# Side-chain edits in a minibinder against an MBG domain-containing protein

An isoleucine in a loop of the target, an MBG domain-containing protein, offers a hydrophobic foothold in a site rich in polar residues and glycine. The binder is a 93-residue miniprotein. All structures and outcomes here are computed predictions, untested by experiment.

Target sequence: MARHTIPITNGKGSIELVNGNYRATVVANGYDASTLNPKEISIVEGTNNYTFTVSGNGTLTLHVTDTGEKVSGIQVVGAKFIITDETGTTQGKEATTNQDGNALFENVPYYETNSPVIYYKQISSDGAHTFDDSVKSVIMNEQNITVEIENPNAPERNITLTDASYPSIVIKDAQITLENS

Starting binder sequence: SSGSDTKIKVTYEDLKPFNLDAEQMRLAGVALVRGFREIDDVEELFKLKVVPAPDSVTVLLALRVGGEVRYYRAAVDSDDELTFSEVSEAEVN

Initially, binder Val10, Leu32 and Val33 surround that isoleucine, target Ile74. The binder's N-terminal loop pairs with the target's backbone, while helix 2 supplies most side-chain contacts. Each candidate is made from, and compared with, the incumbent, the best design so far. Residues belong to the binder unless assigned to the target.

## 1. p.Asp40Glu

With p.Asp40Glu, predicted binding is essentially unchanged. Loop residue Asp40 forms a salt bridge with target Lys70, which the longer glutamate only grazes. That exact pairing appears dispensable, at least with the charge retained. The starting design remains the incumbent.

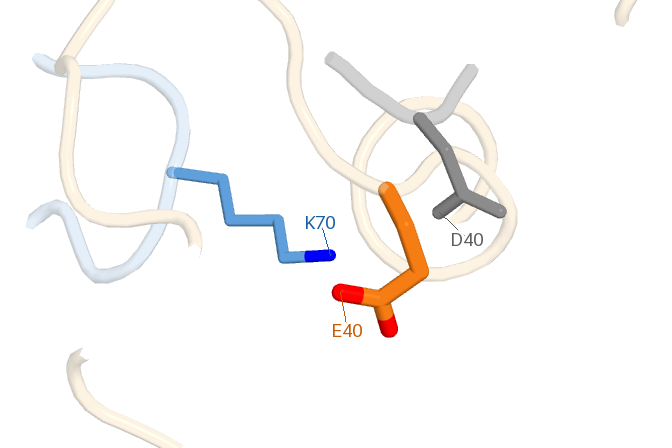
The p.Asp40Glu edit beside target Lys70, with the old side chain gray, the new one orange and the target blue. Throughout, dashed lines are the polar contacts of just the one model drawn; the discussion ignores those that don't recur across predictions.

## 2. p.Ser4Thr

The edit p.Ser4Thr leaves predicted affinity about level and is not kept. Neither side chain at this loop position makes lasting contact with the target.

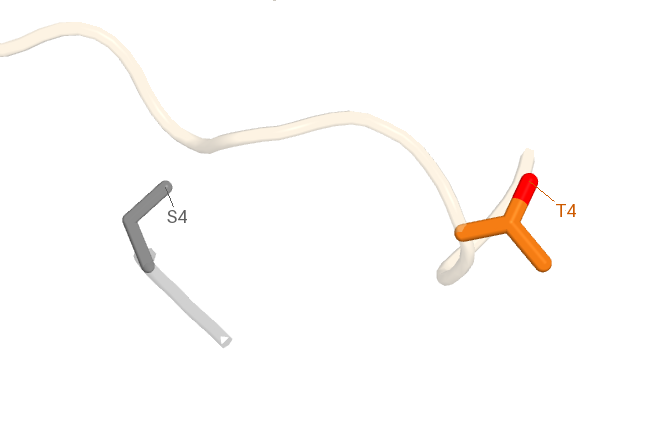
The p.Ser4Thr edit, old binder laid onto the new pose, with no target residue close enough to draw.

## 3. p.Phe36Glu

The edit p.Phe36Glu is predicted to destabilize the complex. Phe36 in helix 2 rests against target Val71, and the candidate cannot be placed reliably. A carboxylate is probably a poor partner for this nonpolar surface.

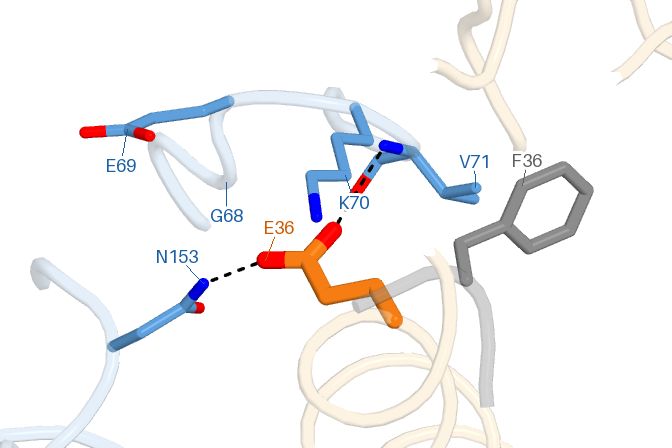
The p.Phe36Glu edit near target Glu69, Lys70 and Val71.

## 4. p.Val33Ala

For p.Val33Ala, predicted binding is about the same. Val33 in helix 2 touches target Asp66, Ile74 and Asn153; alanine retains only the last. New contacts, from Lys7 to target Thr67 and Tyr12 to target Gln75, may compensate. The incumbent keeps valine.

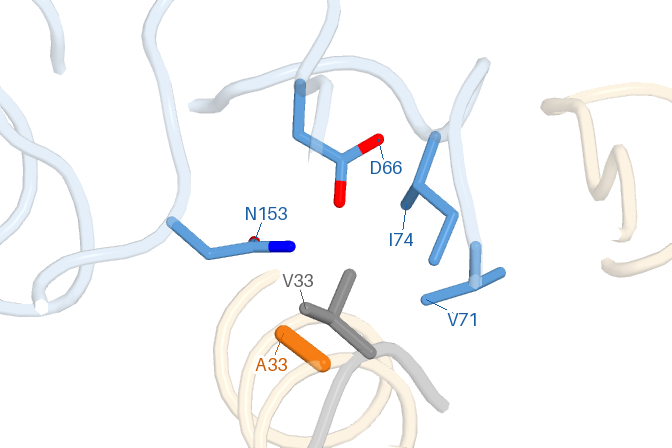
The p.Val33Ala edit among target Asp66, Ile74 and Asn153.

## 5. p.Tyr12Met and p.Met25Glu

Together, p.Tyr12Met and p.Met25Glu give much lower predicted affinity. Tyr12 in helix 1 lies against target Gln99 and Asp100, and Met25 in helix 2 against target Val77 and Gln99. No dependable arrangement emerges afterward. Charge beside the valine may be costly, but neither edit is isolated.

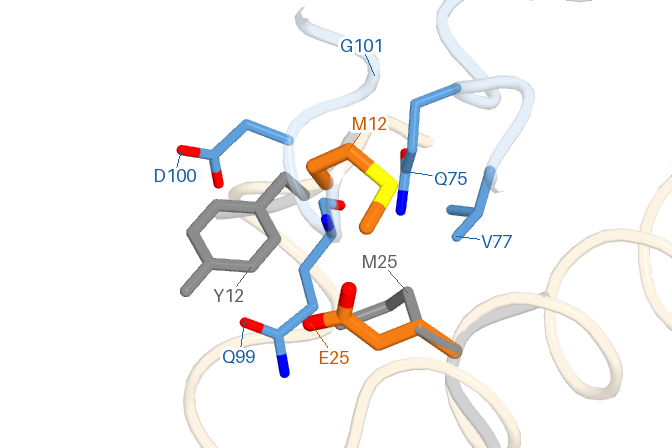
The p.Tyr12Met and p.Met25Glu edits laid onto the earlier pose, near target Val77, Gln99 and Asp100.

## 6. p.Ala22Lys and p.Arg26Tyr

The candidate carrying p.Ala22Lys and p.Arg26Tyr is less likely to bind, by the model. In helix 2, Ala22 scarcely reaches the target, whereas Arg26 contacts target Val77 and Asp126 and hydrogen-bonds to the latter's backbone. The new placement is uncertain; losing arginine or crowding position 22 could be responsible.

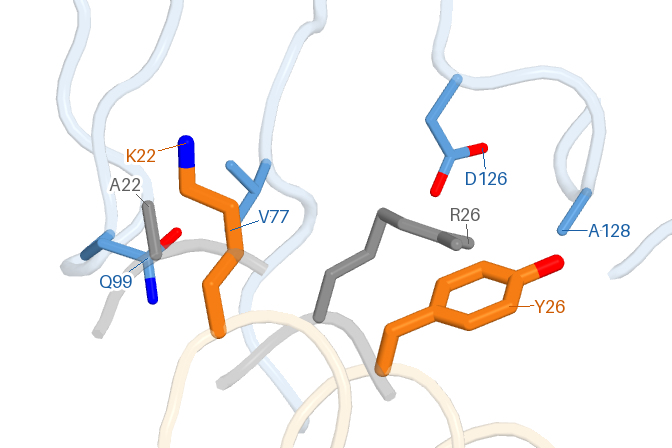
The p.Ala22Lys and p.Arg26Tyr edits near target Val77, Gln99 and Asp126.

## 7. p.Arg34Asn and p.Phe36Asp

With p.Arg34Asn and p.Phe36Asp, both in helix 2, the modelled interface deteriorates sharply, leaving no trustworthy pose. Arg34 only brushes target Ala128 and Asn153, while Phe36 covers target Val71. An acid at position 36 is suspect, as in candidate 3, though both edits may contribute.

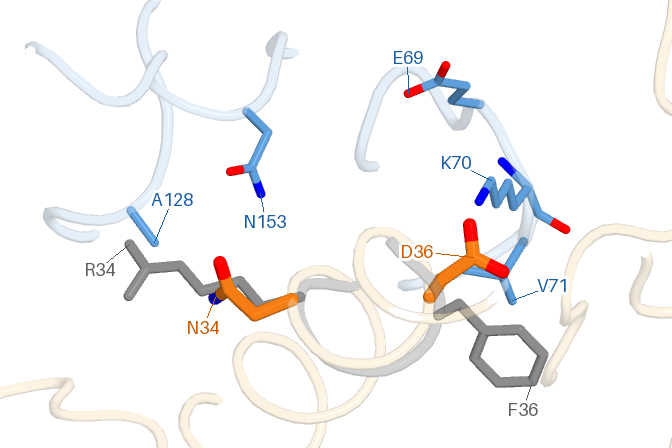
The p.Arg34Asn and p.Phe36Asp edits laid onto the earlier pose, near target Val71, Ala128 and Asn153.

## 8. p.Arg26Phe and p.Val33Leu

Combining p.Arg26Phe with p.Val33Leu greatly reduces predicted binding, and the binder's position becomes unresolved. Phenylalanine cannot donate arginine's hydrogen bond to target Asp126, and leucine may fit less well than valine beside target Ile74.

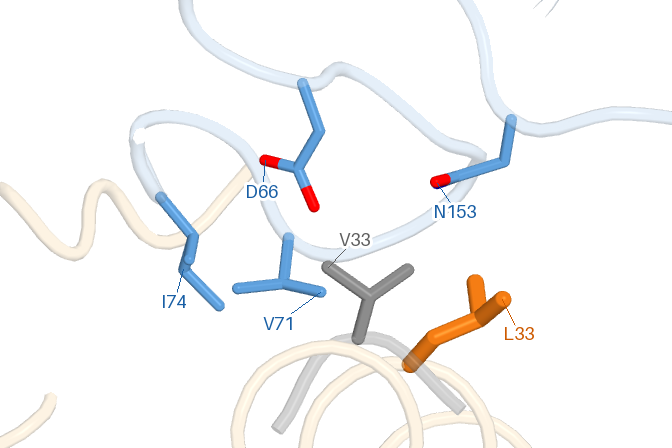
The p.Val33Leu edit among target Asp66, Ile74 and Asn153.

## 9. p.Arg26Trp and p.Val33Ala

The pair p.Arg26Trp and p.Val33Ala is predicted to destabilize the complex severely, and no reliable contacts can be assigned. Because p.Val33Ala alone is neutral, tryptophan is the likelier cause. Its rigid ring presumably cannot mimic a flexible cation at target Val77 and Asp126.

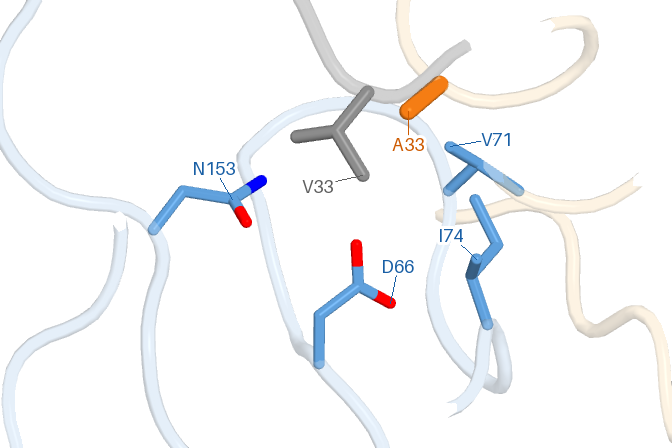
The p.Val33Ala edit beside target Asp66, Val71, Ile74 and Asn153.

## 10. p.Ile8Arg and p.Asp80Ile

Predicted affinity hardly moves with p.Ile8Arg and p.Asp80Ile, and neither is retained. Loop position 8 loses its backbone hydrogen bonds to target Lys70 and Ser72. Possibly offsetting this, Ile80 in strand 4 meets target Ala128, and Arg34 gains hydrogen bonds to target Ala128 and Asn153.

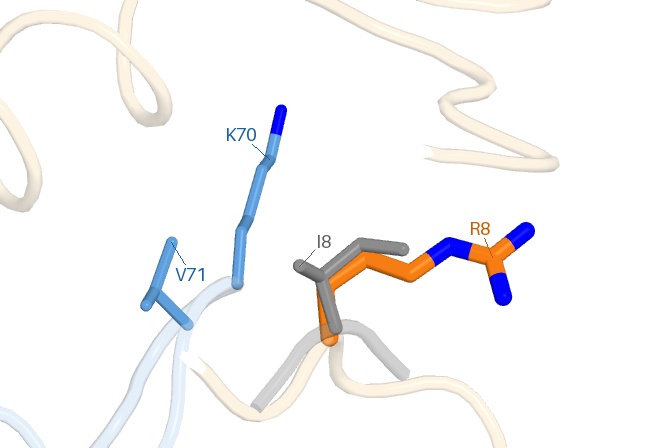
The p.Ile8Arg edit near target Lys70 and Val71.

## 11. p.Tyr12Arg

With p.Tyr12Arg, predicted affinity is lower. Tyr12 hydrogen-bonds through its backbone to target Gln75 and leans on target Gln99 and Asp100. Arginine may fit this spot poorly, but the candidate's placement is too uncertain to show why.

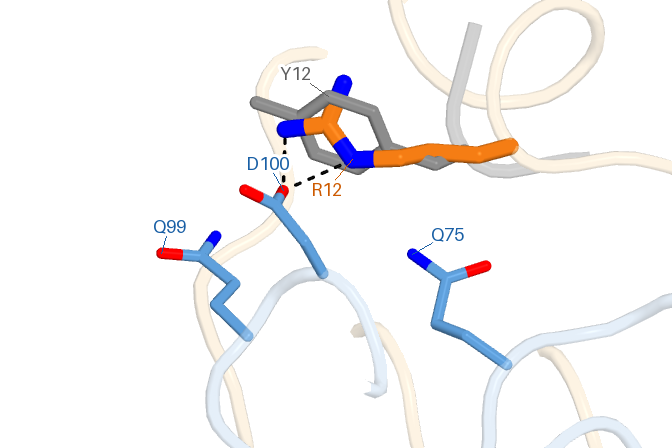
The p.Tyr12Arg edit near target Gln75, Gln99 and Asp100.

## 12. p.Ile8His

After p.Ile8His, predicted binding is effectively unchanged, so the starting design stays. Position 8 again gives up its backbone pairing, and Tyr12 shifts from target Gln99 and Asp100 toward target Gln75. New packing of Phe36 against target Lys70 may help balance the losses.

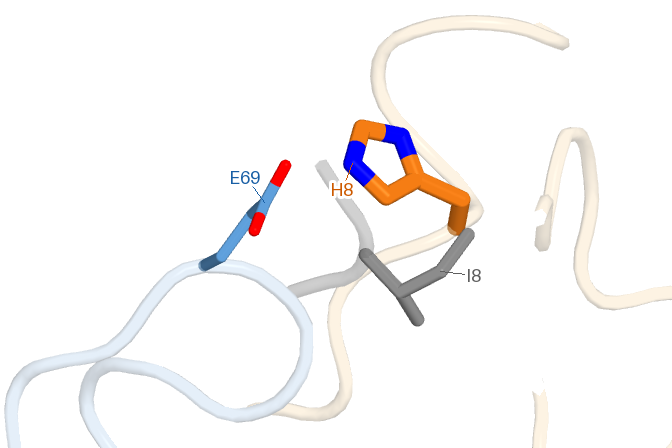
The p.Ile8His edit near target Glu69, old binder laid onto the new pose.

## 13. p.Tyr12Gln and p.Phe46Leu

With p.Tyr12Gln and p.Phe46Leu, predicted affinity is much higher, and this candidate becomes the incumbent. Gln12 lies against target Gln75 and hydrogen-bonds to the backbone of target Gln99. Val30 gains contact with target Asp126, and Val33 with target Ala128 and His129, although Val10 loses its backbone bond to target Ile74.

Position 46, in strand 1, has no persistent target contact before or after. The neutral amide at position 12 is therefore the more direct explanation, but an effect of Leu46 through the fold cannot be excluded.

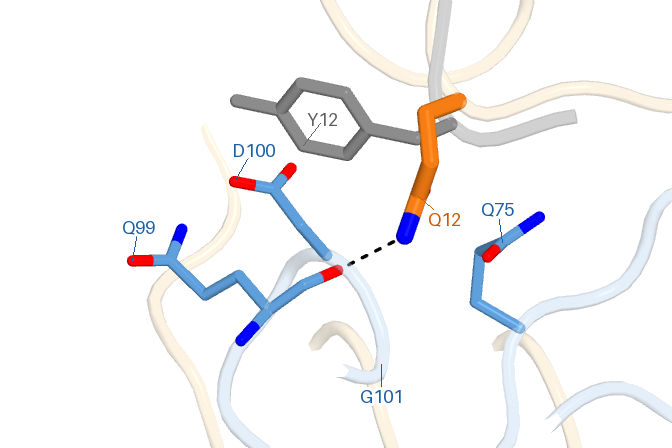
The p.Tyr12Gln edit near target Gln75, Gln99 and Asp100.

## 14. p.Arg37Lys

The edit p.Arg37Lys reduces predicted binding. In helix 2, lysine preserves arginine's hydrogen bond to the backbone of target Ala154 and adds packing against target Asn153, but Val33 loses target His129. These small shifts do not clearly explain the result.

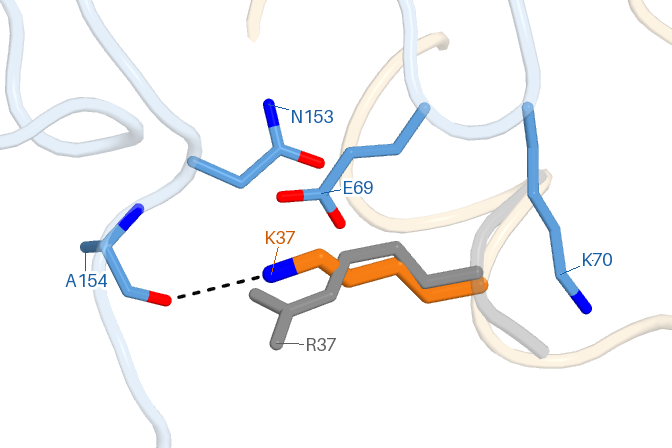
The p.Arg37Lys edit near target Asn153 and Ala154.

## 15. p.Lys9Ile and p.Arg34Val

Under p.Lys9Ile and p.Arg34Val, the modelled interface deteriorates markedly. Valine forfeits the incumbent's hydrogen bond from Arg34 to the backbone of target Gly127, and most contact with target Ala128. Loop position 9, previously peripheral, now pairs with the backbone of target Lys70, while Val10 leaves target Val71. Either the lost arginine or the shifted loop could be responsible.

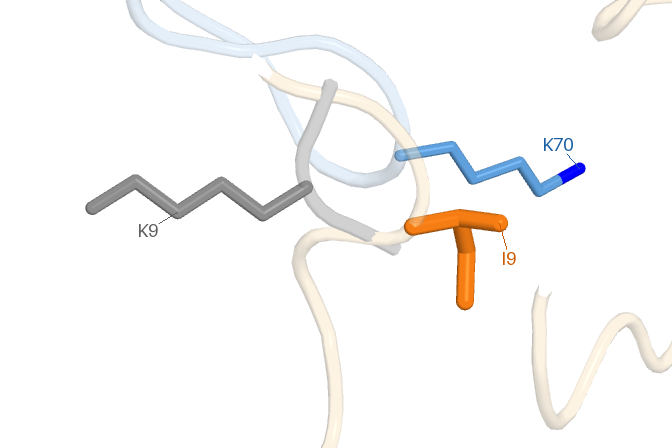
The p.Lys9Ile edit beside target Lys70, old binder laid onto the new pose.

## 16. p.Lys9Gln and p.Asp40Leu

A candidate with p.Lys9Gln and p.Asp40Leu is far less likely to bind, by the model. Gln9 gains a hydrogen bond to target Ser72, but the salt bridge to target Lys70 disappears, as does the bond from Gln12 to target Gln99. Given candidate 1, charge at position 40 may matter more than geometry, although replacing Lys9 could also account for the decline.

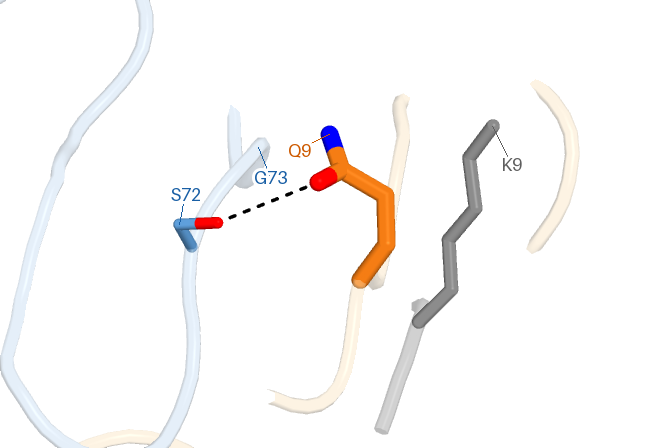
The p.Lys9Gln edit beside target Ser72 and Gly73.

## 17. p.Ala22Val

The edit p.Ala22Val is predicted to stabilize the complex and joins the incumbent. Alanine only skims target Val77 and Gln99, whereas valine sits against that glutamine. The modest added bulk plausibly fills a gap, outweighing the lost contact between Met25 and target Val77.

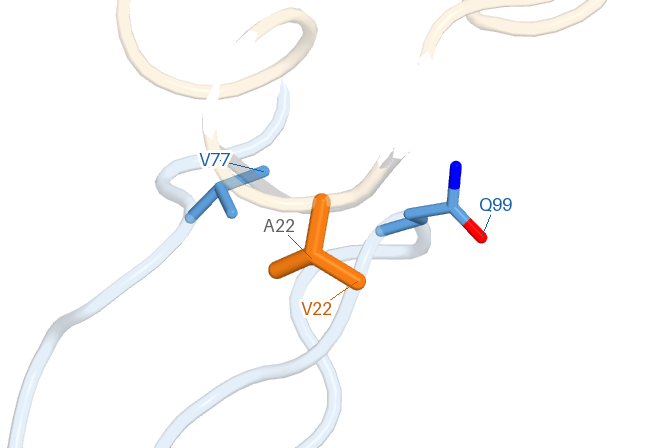
The p.Ala22Val edit beside target Val77 and Gln99.

## 18. p.Arg26Asn

With p.Arg26Asn, predicted affinity is far lower. The shorter asparagine loses target Asp126 and hardly reaches target Val77, while Gln12 and Met25 lose interactions with target Gln99. Alongside the aromatic replacements, this single edit suggests that the position needs arginine's combination of reach, charge and hydrogen bonding.

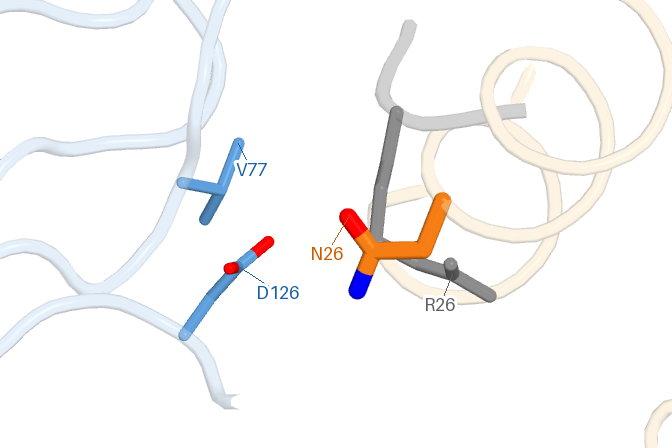
The p.Arg26Asn edit beside target Val77 and Asp126.

## The resulting design and the target's preferences

Candidate 17 is the best overall. It carries p.Tyr12Gln, p.Ala22Val and p.Phe46Leu, with a confidently modelled interface and much higher predicted affinity than the starting design.

Final binder sequence: SSGSDTKIKVTQEDLKPFNLDVEQMRLAGVALVRGFREIDDVEELLKLKVVPAPDSVTVLLALRVGGEVRYYRAAVDSDDELTFSEVSEAEVN

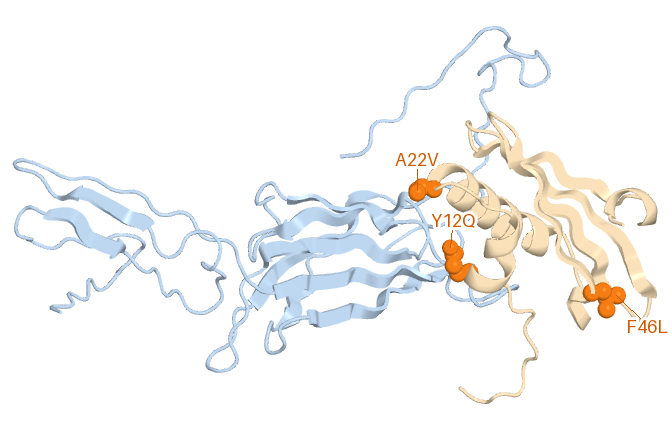
The final complex, target pale blue and binder pale orange, with side chains that differ from the start as orange spheres.

The predictions favor nonpolar cover for target Val71 and Ile74, supplied by Val10, Leu32, Val33 and Phe36. Around target Gln99, they favor a compact hydrophobe at position 22 and glutamine at position 12, the latter assessed only together with Leu46. Arginine is preferred at positions 26 and 37, where it reaches the backbone of target Asp126 and Ala154, respectively. Paired edits give less direct support for keeping Lys9, Met25, Arg34 and an acid at position 40, opposite target Lys70.

In the starting design, positions 4 and 8 tolerate the replacements tried, and position 33 accepts alanine. The predictions disfavor acids at position 36, arginine at 12, lysine at 37, and asparagine or, probably, aromatic rings at 26.